A minibinder against a Vibrio lipoprotein

The site on this Vibrio lipoprotein mixes two kinds of chemistry. Its helices present leucine, valine and aromatic side chains, but acidic groups sit close beside them. A binder has to cover the nonpolar surface while leaving those charges either solvated or paired.

The target, which may be one domain of the protein: MMKKSIACLLFLLLSGCSAHVDKFGYLKNWNDKWQQCDELGKQTVLNFPKSVWFESLSLGDKKEVFIYIYSLKEFECAQVEAEKLKSVLDDVEITTLNEVLSGFIYFEPPSDERIKHLDRVALENLASSINGPFNGLATAERMGLVEF

The starting binder, 94 residues long: MEDVLEALKKLKRKIVKKVVKKGMSDGTESEEDIDEIIEDAQDEADEIYEEIVEKREEEDDDDEEEEEDILFALMVYLAFKFRIKRILLFALLD

Here is the predicted structure of the unmutated complex.
Amino acid sequence: MMKKSIACLLFLLLSGCSAHVDKFGYLKNWNDKWQQCDELGKQTVLNFPKSVWFESLSLGDKKEVFIYIYSLKEFECAQVEAEKLKSVLDDVEITTLNEVLSGFIYFEPPSDERIKHLDRVALENLASSINGPFNGLATAERMGLVEF
Amino acid sequence: MEDVLEALKKLKRKIVKKVVKKGMSDGTESEEDIDEIIEDAQDEADEIYEEIVEKREEEDDDDEEEEEDILFALMVYLAFKFRIKRILLFALLD
Repeated sequence: MMKKSIACLLFLLLSGCSAHVDKFGYLKNWNDKWQQCDELGKQTVLNFPKSVWFESLSLGDKKEVFIYIYSLKEFECAQVEAEKLKSVLDDVEITTLNEVLSGFIYFEPPSDERIKHLDRVALENLASSINGPFNGLATAERMGLVEF
Repeated sequence: MEDVLEALKKLKRKIVKKVVKKGMSDGTESEEDIDEIIEDAQDEADEIYEEIVEKREEEDDDDEEEEEDILFALMVYLAFKFRIKRILLFALLD
């Protein structure tokens, strides 16, 4: 009779545990981490003007520093999950994902190309005073970097 | 699968265009708020998700390759949904 049905079900569960920590599982973990990072940052509204150096920058340079620091904190928050996911994707999958997400994939630290003309020590001091992801829209609005 | 990813790219472009238009024309009329742009983008992303589900229901259930493609597309959709605020932020800063 059907006494072995429970054993078959348990066997299927065990099989699922052993082999399929693969790209779909890593993609799920990465998505879940992004949700956690978003929740951590949602409540954190900053104000960079406490940095005298930052306050002295042009509006354009303030925007570039903001983008760099925001992206750095986003990268750091999910870095472990992103590295694991990257290790199981092929180049076509990475390119496709990066295109859809427009660089919000955060597999690498943000480029410093647009801020390399700025005082690096002052920039790094400011970045190090920020402890994690923050609310980008609310912070940018509070700082007067987006439409008033 | 490629159709779903292309739809997501088009949605991204629509979001960017809406934000640029808002920034150029409305400076002080920000009662059409950022929240409405976000909600509209999330509604469009939900429509893409429903398209993925319909496609899965129309396909043969025995094809594991098609199921993996649908699962990958679903995961990309979920990643995109959490990125909408970031897309908007960078468009506003540009």

The binder meets the target mainly through helix 3, with helix 1 lying against target Thr96, Glu99 and Val100. Every structure and outcome here is a computed view of the interface, not a laboratory measurement. Each round applies one or more swaps to the template, meaning the best binder so far.

Round 1. The binder bearing p.Leu71Arg/p.Arg83Val is predicted to stick better than the starting design and becomes the template. Both swaps are on helix 3. Arg71 rests against target Phe24, as the leucine did. Val83 keeps target Leu101 and Phe104 but gives up the arginine's contacts with Trp30 and Trp34 and its hydrogen bond to the Phe104 backbone. A compact nonpolar residue may suit this greasy patch better than a partly buried charge, though neither swap is tested alone.

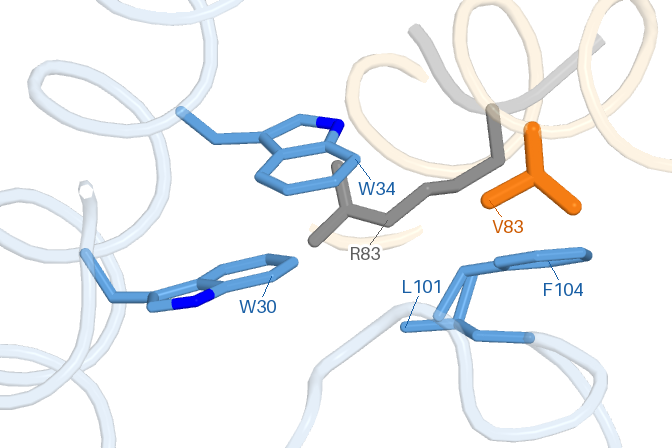
The p.Arg83Val swap, with the old side chain gray, the new one orange, and target Trp30, Trp34, Leu101 and Phe104 blue. These views use one predicted model apiece and draw its polar contacts as dashes; the description keeps to bonds found in a majority of the models.

Round 2. The modelled outcome of p.Thr28Val/p.Glu29Lys/p.Phe82Gly/p.Arg86Lys is improved engagement, and all four carry forward. The new loop residues 28 and 29 only graze target Phe148. On helix 3, Gly82 sheds the ring that lay against target Trp34, Gln35 and Asp38. Lys86 retains the salt bridge to target Asp38 and the hydrogen bond to Tyr70, but here lacks the arginine's bridge to Glu74. Less crowding near target Asp38 is one possible reason for the joint gain.

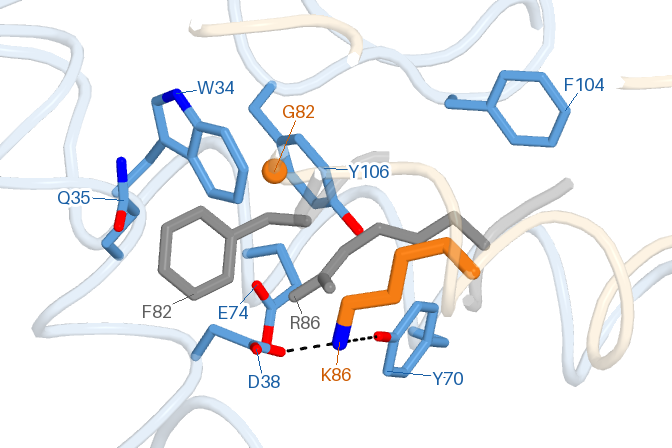
The p.Phe82Gly/p.Arg86Lys swaps beside target Trp34, Gln35, Asp38, Tyr70 and Glu74.

Round 3. Modelling p.Ala79Lys/p.Phe90Trp suggests far poorer binding, so the template stays. The variant cannot be placed reliably on the target, which leaves only the old helix 3 contacts as clues. Ala79 sits against target Trp30 and Leu101, and Phe90 against target Tyr70, Gly103 and Phe104. A long charged chain at the first site or a larger ring at the second could disrupt the fit.

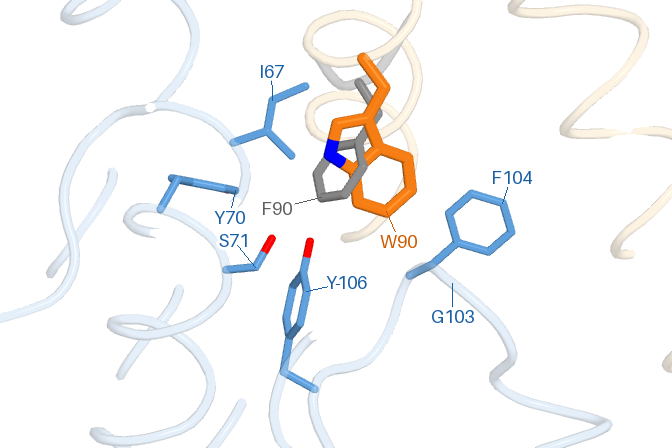
The p.Phe90Trp swap among target Ile67, Tyr70, Gly103 and Phe104.

Round 4. Compared with the template, p.Met75Ile/p.Leu78Thr/p.Gly82Ile/p.Ile87Leu is predicted to reduce affinity sharply and is dropped. Locally these helix 3 swaps look reasonable: Ile75 and Thr78 engage target Asn31, Ile82 meets target Trp34 and Asp38, and Leu87 adds target Ser102. However, binder Val76 loses target Leu97 and Val100. The new side chains may shift the helix off that nonpolar surface, but no single swap can be blamed.

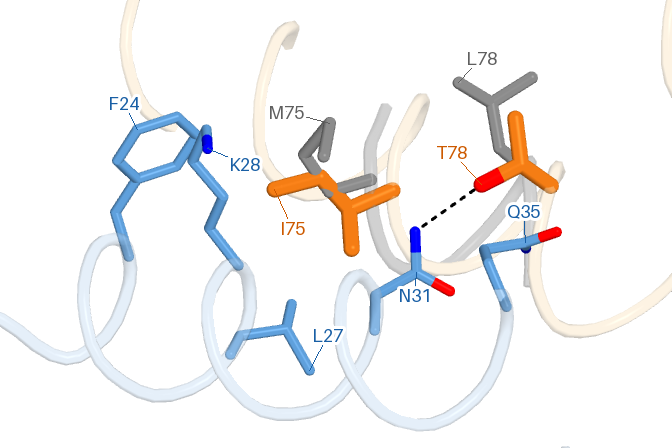
The p.Met75Ile/p.Leu78Thr swaps, with the old binder overlaid on the new pose, near target Phe24, Leu27, Lys28 and Asn31.

Round 5. In the p.Glu58Lys variant, computed recognition of the target about equals that of the template, which is retained. Neither side chain at this helix 2 position makes a lasting target contact, which probably explains why reversing the charge matters so little.

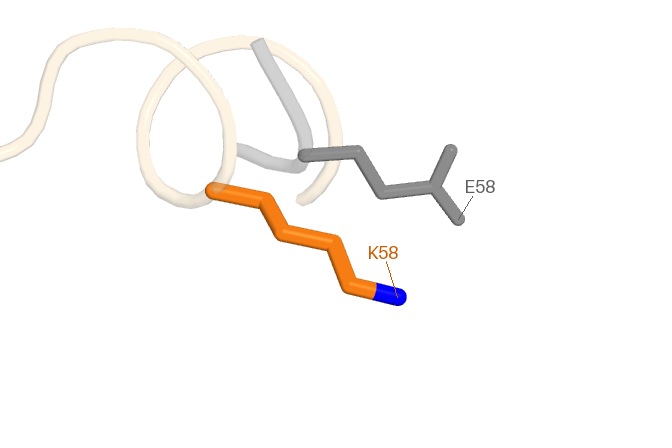
The p.Glu58Lys swap, with no target residue near enough to draw.

Round 6. The binder bearing p.Lys86Pro is predicted to hold the target far less well and is set aside. No dependable bound arrangement emerges. Proline cannot reproduce the lysine's salt bridge to target Asp38 or its hydrogen bond to Tyr70. It also lacks the backbone amide hydrogen that a helix relies on, so it may distort helix 3 as well.

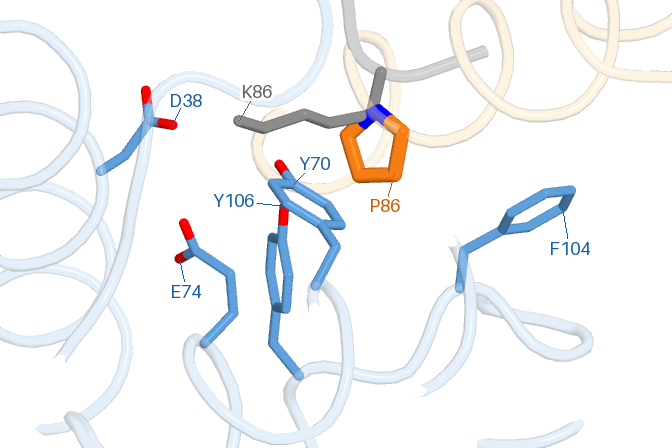
The p.Lys86Pro swap facing target Asp38, Tyr70 and Glu74.

Round 7. The computed outcome of p.Phe80Trp is a loss of engagement, and phenylalanine stays. On helix 3, Phe80 leans on target Val100, whereas the tryptophan only brushes Val100 and Leu101. Binder Lys12 also loses its hydrogen bond to target Ser102, and binder Val16 parts from target Phe104. The larger ring may disturb how neighboring helix 1 is seated.

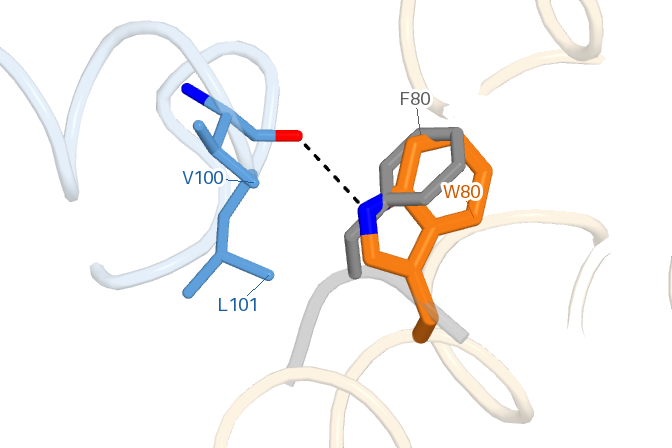
The p.Phe80Trp swap next to target Val100 and Leu101.

Round 8. Modelling p.Lys85Tyr/p.Leu89Met suggests better binding, and this helix 3 pair enters the template. Lys85 bridges to target Asp38 but also lies near the like charge of target Lys42; the neutral tyrosine only skims both. Met89 covers the same target residues as the leucine, Tyr70, Gly136 and Leu137, while binder Leu93 gains a backbone hydrogen bond to target Lys63. Relief of repulsion, methionine's flexibility or both could account for the gain.

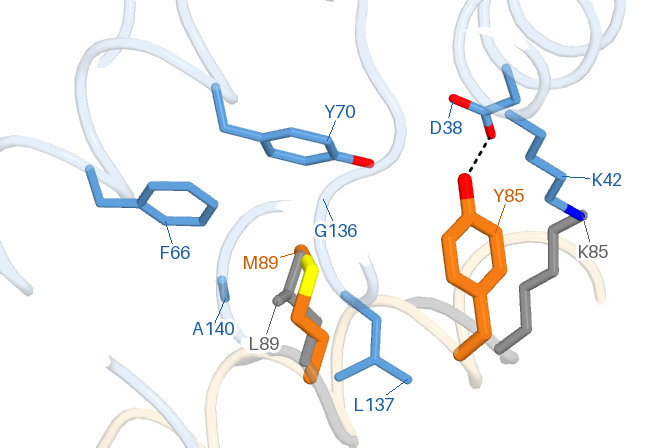
The p.Lys85Tyr/p.Leu89Met swaps with target Asp38, Lys42, Tyr70, Gly136 and Leu137.

Round 9. Relative to the template, p.Lys29Arg/p.Ser30Ala/p.Ala79Val/p.Lys86Gln is predicted to lower affinity greatly and is not kept. In the loop, Arg29 settles against target Phe148 and Ala30 has no stable partner. Val79 adds target Trp30 and Asn31. Lys86, which in this template pairs with both target Asp38 and Glu74, gives way to a glutamine that hydrogen bonds to Asp38 and Tyr70. The missing charge is a plausible cause, though the other swaps may contribute.

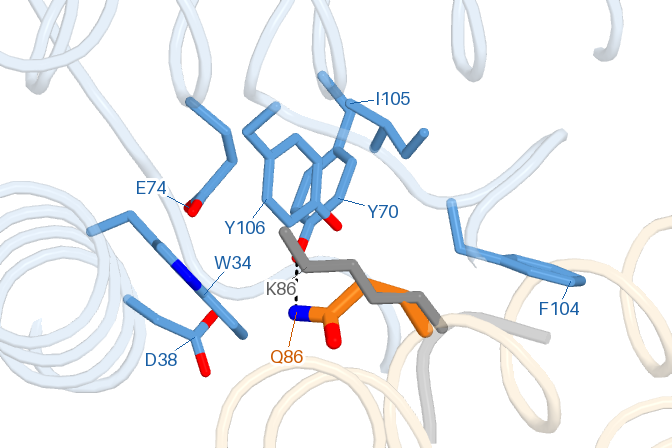
The p.Lys86Gln swap near target Asp38, Tyr70, Glu74 and Tyr106.

Round 10. In the p.Lys86Ile variant, predicted recognition is far poorer than in the template, so lysine remains. Isoleucine keeps the contact with target Phe104 but cannot pair with Asp38 or Glu74, and binder Ala79, Phe80 and Phe90 lose packing too. This lone swap suggests that nonpolar contact at position 86 cannot replace a positive charge between the target's acids.

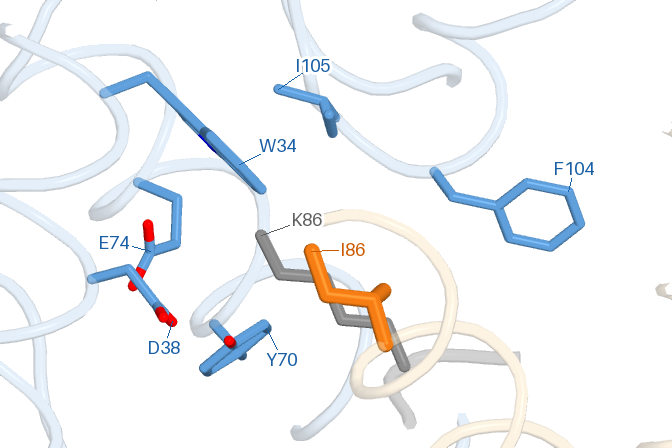
The p.Lys86Ile swap beside target Asp38, Glu74 and Phe104.

Round 11. The binder bearing p.Lys12Ser is expected to stick better than the template and replaces it. On helix 1, Lys12 hydrogen bonds to target Ser102 and the Glu99 backbone. Serine instead bonds to the backbone of target Val100 while still lying against that residue. A short hydroxyl side chain may satisfy the backbone at less cost than immobilizing a long, charged one. Binder Glu68 also picks up a salt bridge to target Lys23.

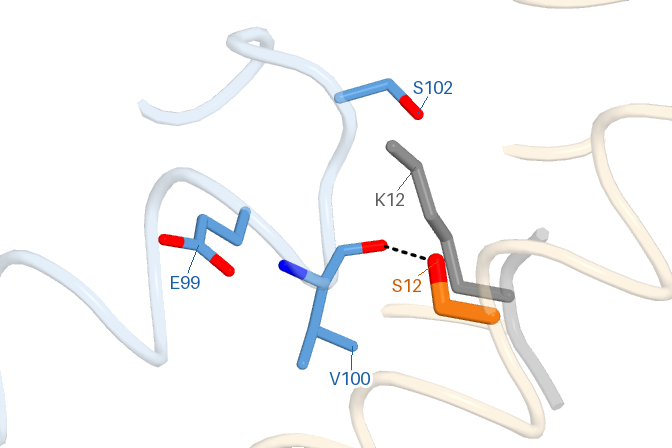
The p.Lys12Ser swap with target Glu99, Val100 and Ser102.

Round 12. The predicted effect of p.Lys9Leu/p.Ile34Val on engagement is an improvement, and both swaps are kept. On helix 1, Leu9 forfeits the salt bridge to target Glu99 but extends its packing from Thr96 and Glu99 to Val100. Binder Arg13 takes over the bridge, so the helix seems to gain nonpolar coverage without stranding the acid. On helix 2, Val34 touches target Leu137 and Phe148 as the isoleucine did; its share in the gain is unresolved.

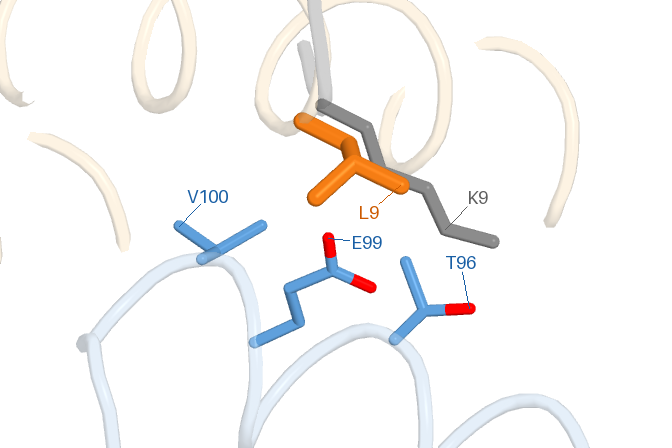
The p.Lys9Leu swap against target Thr96, Glu99 and Val100.

Round 13. Modelling p.Lys29Glu/p.Ile87Val suggests essentially unchanged binding, and the template stands. Loop residue 29 hardly reaches target Phe148 with either charge. On helix 3, Ile87 rests on target Ser102, while the shorter valine makes only glancing contact with Ser102 and Phe104. Both positions appear to tolerate these changes.

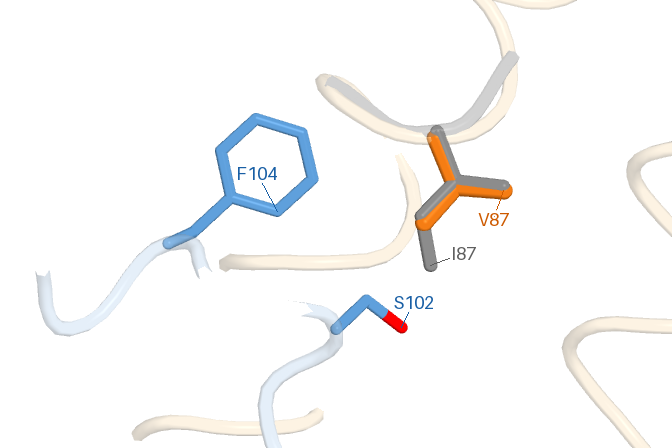
The p.Ile87Val swap near target Ser102 and Phe104.

Round 14. Against the template, p.Ala79Gly/p.Phe80Lys is predicted to cut affinity severely and is discarded. The Ala79 methyl group nestles against target Trp30, Trp34 and Leu101; glycine loses that packing and tends to loosen helices. Lys80 gains a hydrogen bond to the target Val100 backbone but brings a charge to a nonpolar neighborhood. Either change could explain the loss.

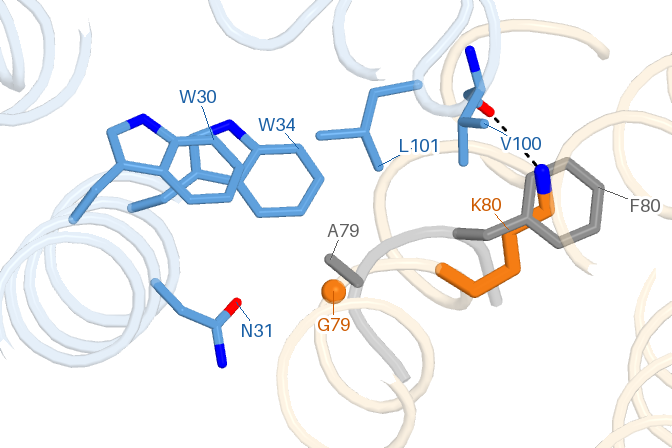
The p.Ala79Gly/p.Phe80Lys swaps among target Trp30, Trp34, Val100 and Leu101.

Round 15. In the p.Val76Leu/p.Phe80His variant, modelled recognition is far poorer, and the template is unchanged. Val76 on helix 3 spans target Leu27 and Leu97, whereas leucine leaves Leu27 and reaches Val100 and Leu101. His80 hydrogen bonds to the target Val100 backbone. Binder Leu8 and Leu9 lose target Val100 and Thr96, respectively, hinting that the pair pushes helix 1 out of place.

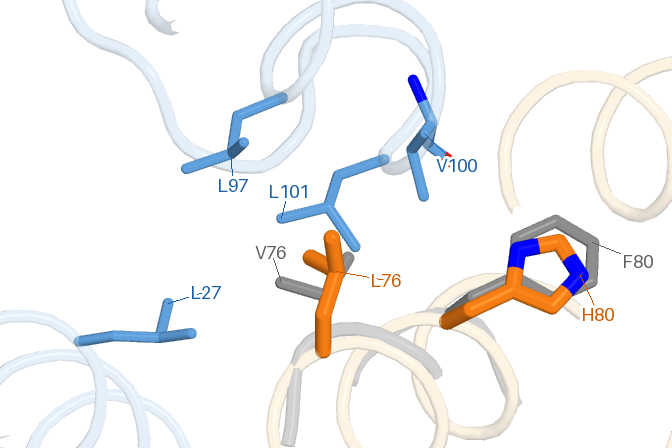
The p.Val76Leu/p.Phe80His swaps with target Leu27, Leu97, Val100 and Leu101.

Round 16. The binder bearing p.Val83Phe/p.Lys86Asn is predicted to stick far worse than the template and is not carried forward. Phe83 reaches target Trp30 and Tyr106 but loses Phe104. Asn86 hydrogen bonds to target Tyr70 and Tyr106, with no salt bridge to Asp38 or Glu74. The result matches the other neutral residues at position 86, although bulk at 83 may add to the penalty.

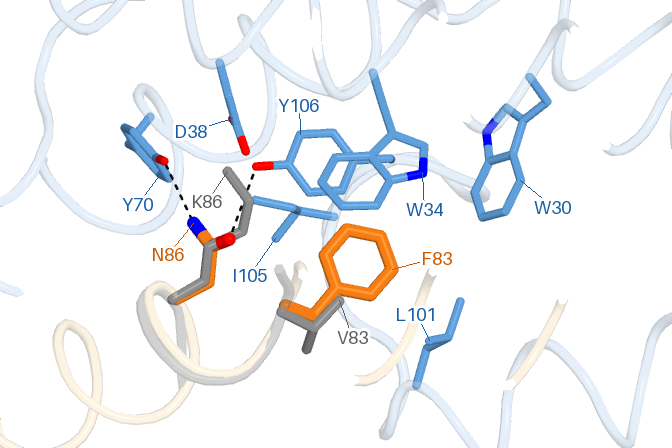
The p.Val83Phe/p.Lys86Asn swaps beside target Trp30, Trp34, Asp38, Tyr70 and Tyr106.

The best design overall comes from round 12 and combines the swaps of rounds 1, 2, 8, 11 and 12. It is predicted to bind far better than the start, through a confidently modelled interface.

Its sequence: MEDVLEALLKLSRKIVKKVVKKGMSDGVKSEEDVDEIIEDAQDEADEIYEEIVEKREEEDDDDEEEEEDIRFALMVYLAFKGVIYKILMFALLD

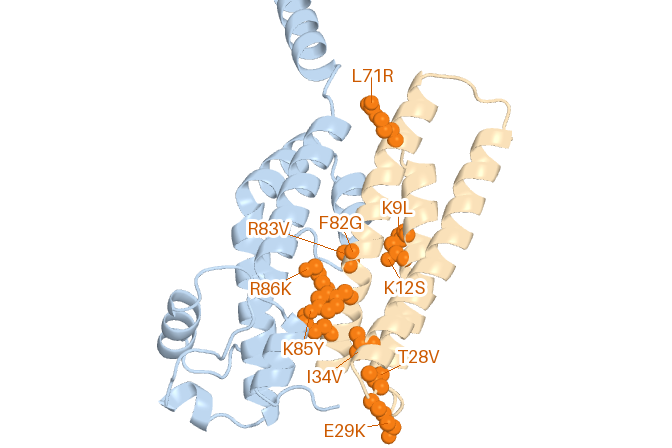
The whole final complex, with the target pale blue, the binder pale orange, and side chains that differ from the start as orange spheres.

The predictions favor a largely nonpolar face on binder helix 3 with a well-placed positive charge. Lys86 supplies that charge between target Asp38 and Glu74, and every variant with a neutral residue there fares far worse. Around it, the favored design has small side chains, Ala79 and Val83, against target Trp34 and Leu101, with Phe72, Met75 and Val76 over target Leu27. Further along, binder Met89, Phe90 and Leu93 cover target Phe66, Ile67, Tyr70 and Leu137, while neutral Tyr85 hydrogen bonds to target Asn135 and the Leu137 backbone.

On helix 1, the predictions favor a short hydrogen bond donor at position 12 facing target Val100, and they are consistent with leucine at 9 while Arg13 pairs with target Glu99. They argue against proline or loss of charge at binder position 86, and against tryptophan at 80. On weaker evidence from combined swaps, they also discourage replacing Ala79, making position 80 polar, or enlarging 76, 83 or 90. A new hydrogen bond is not enough on its own: several variants gain one while losing packing or a salt bridge, and are predicted to bind far less well.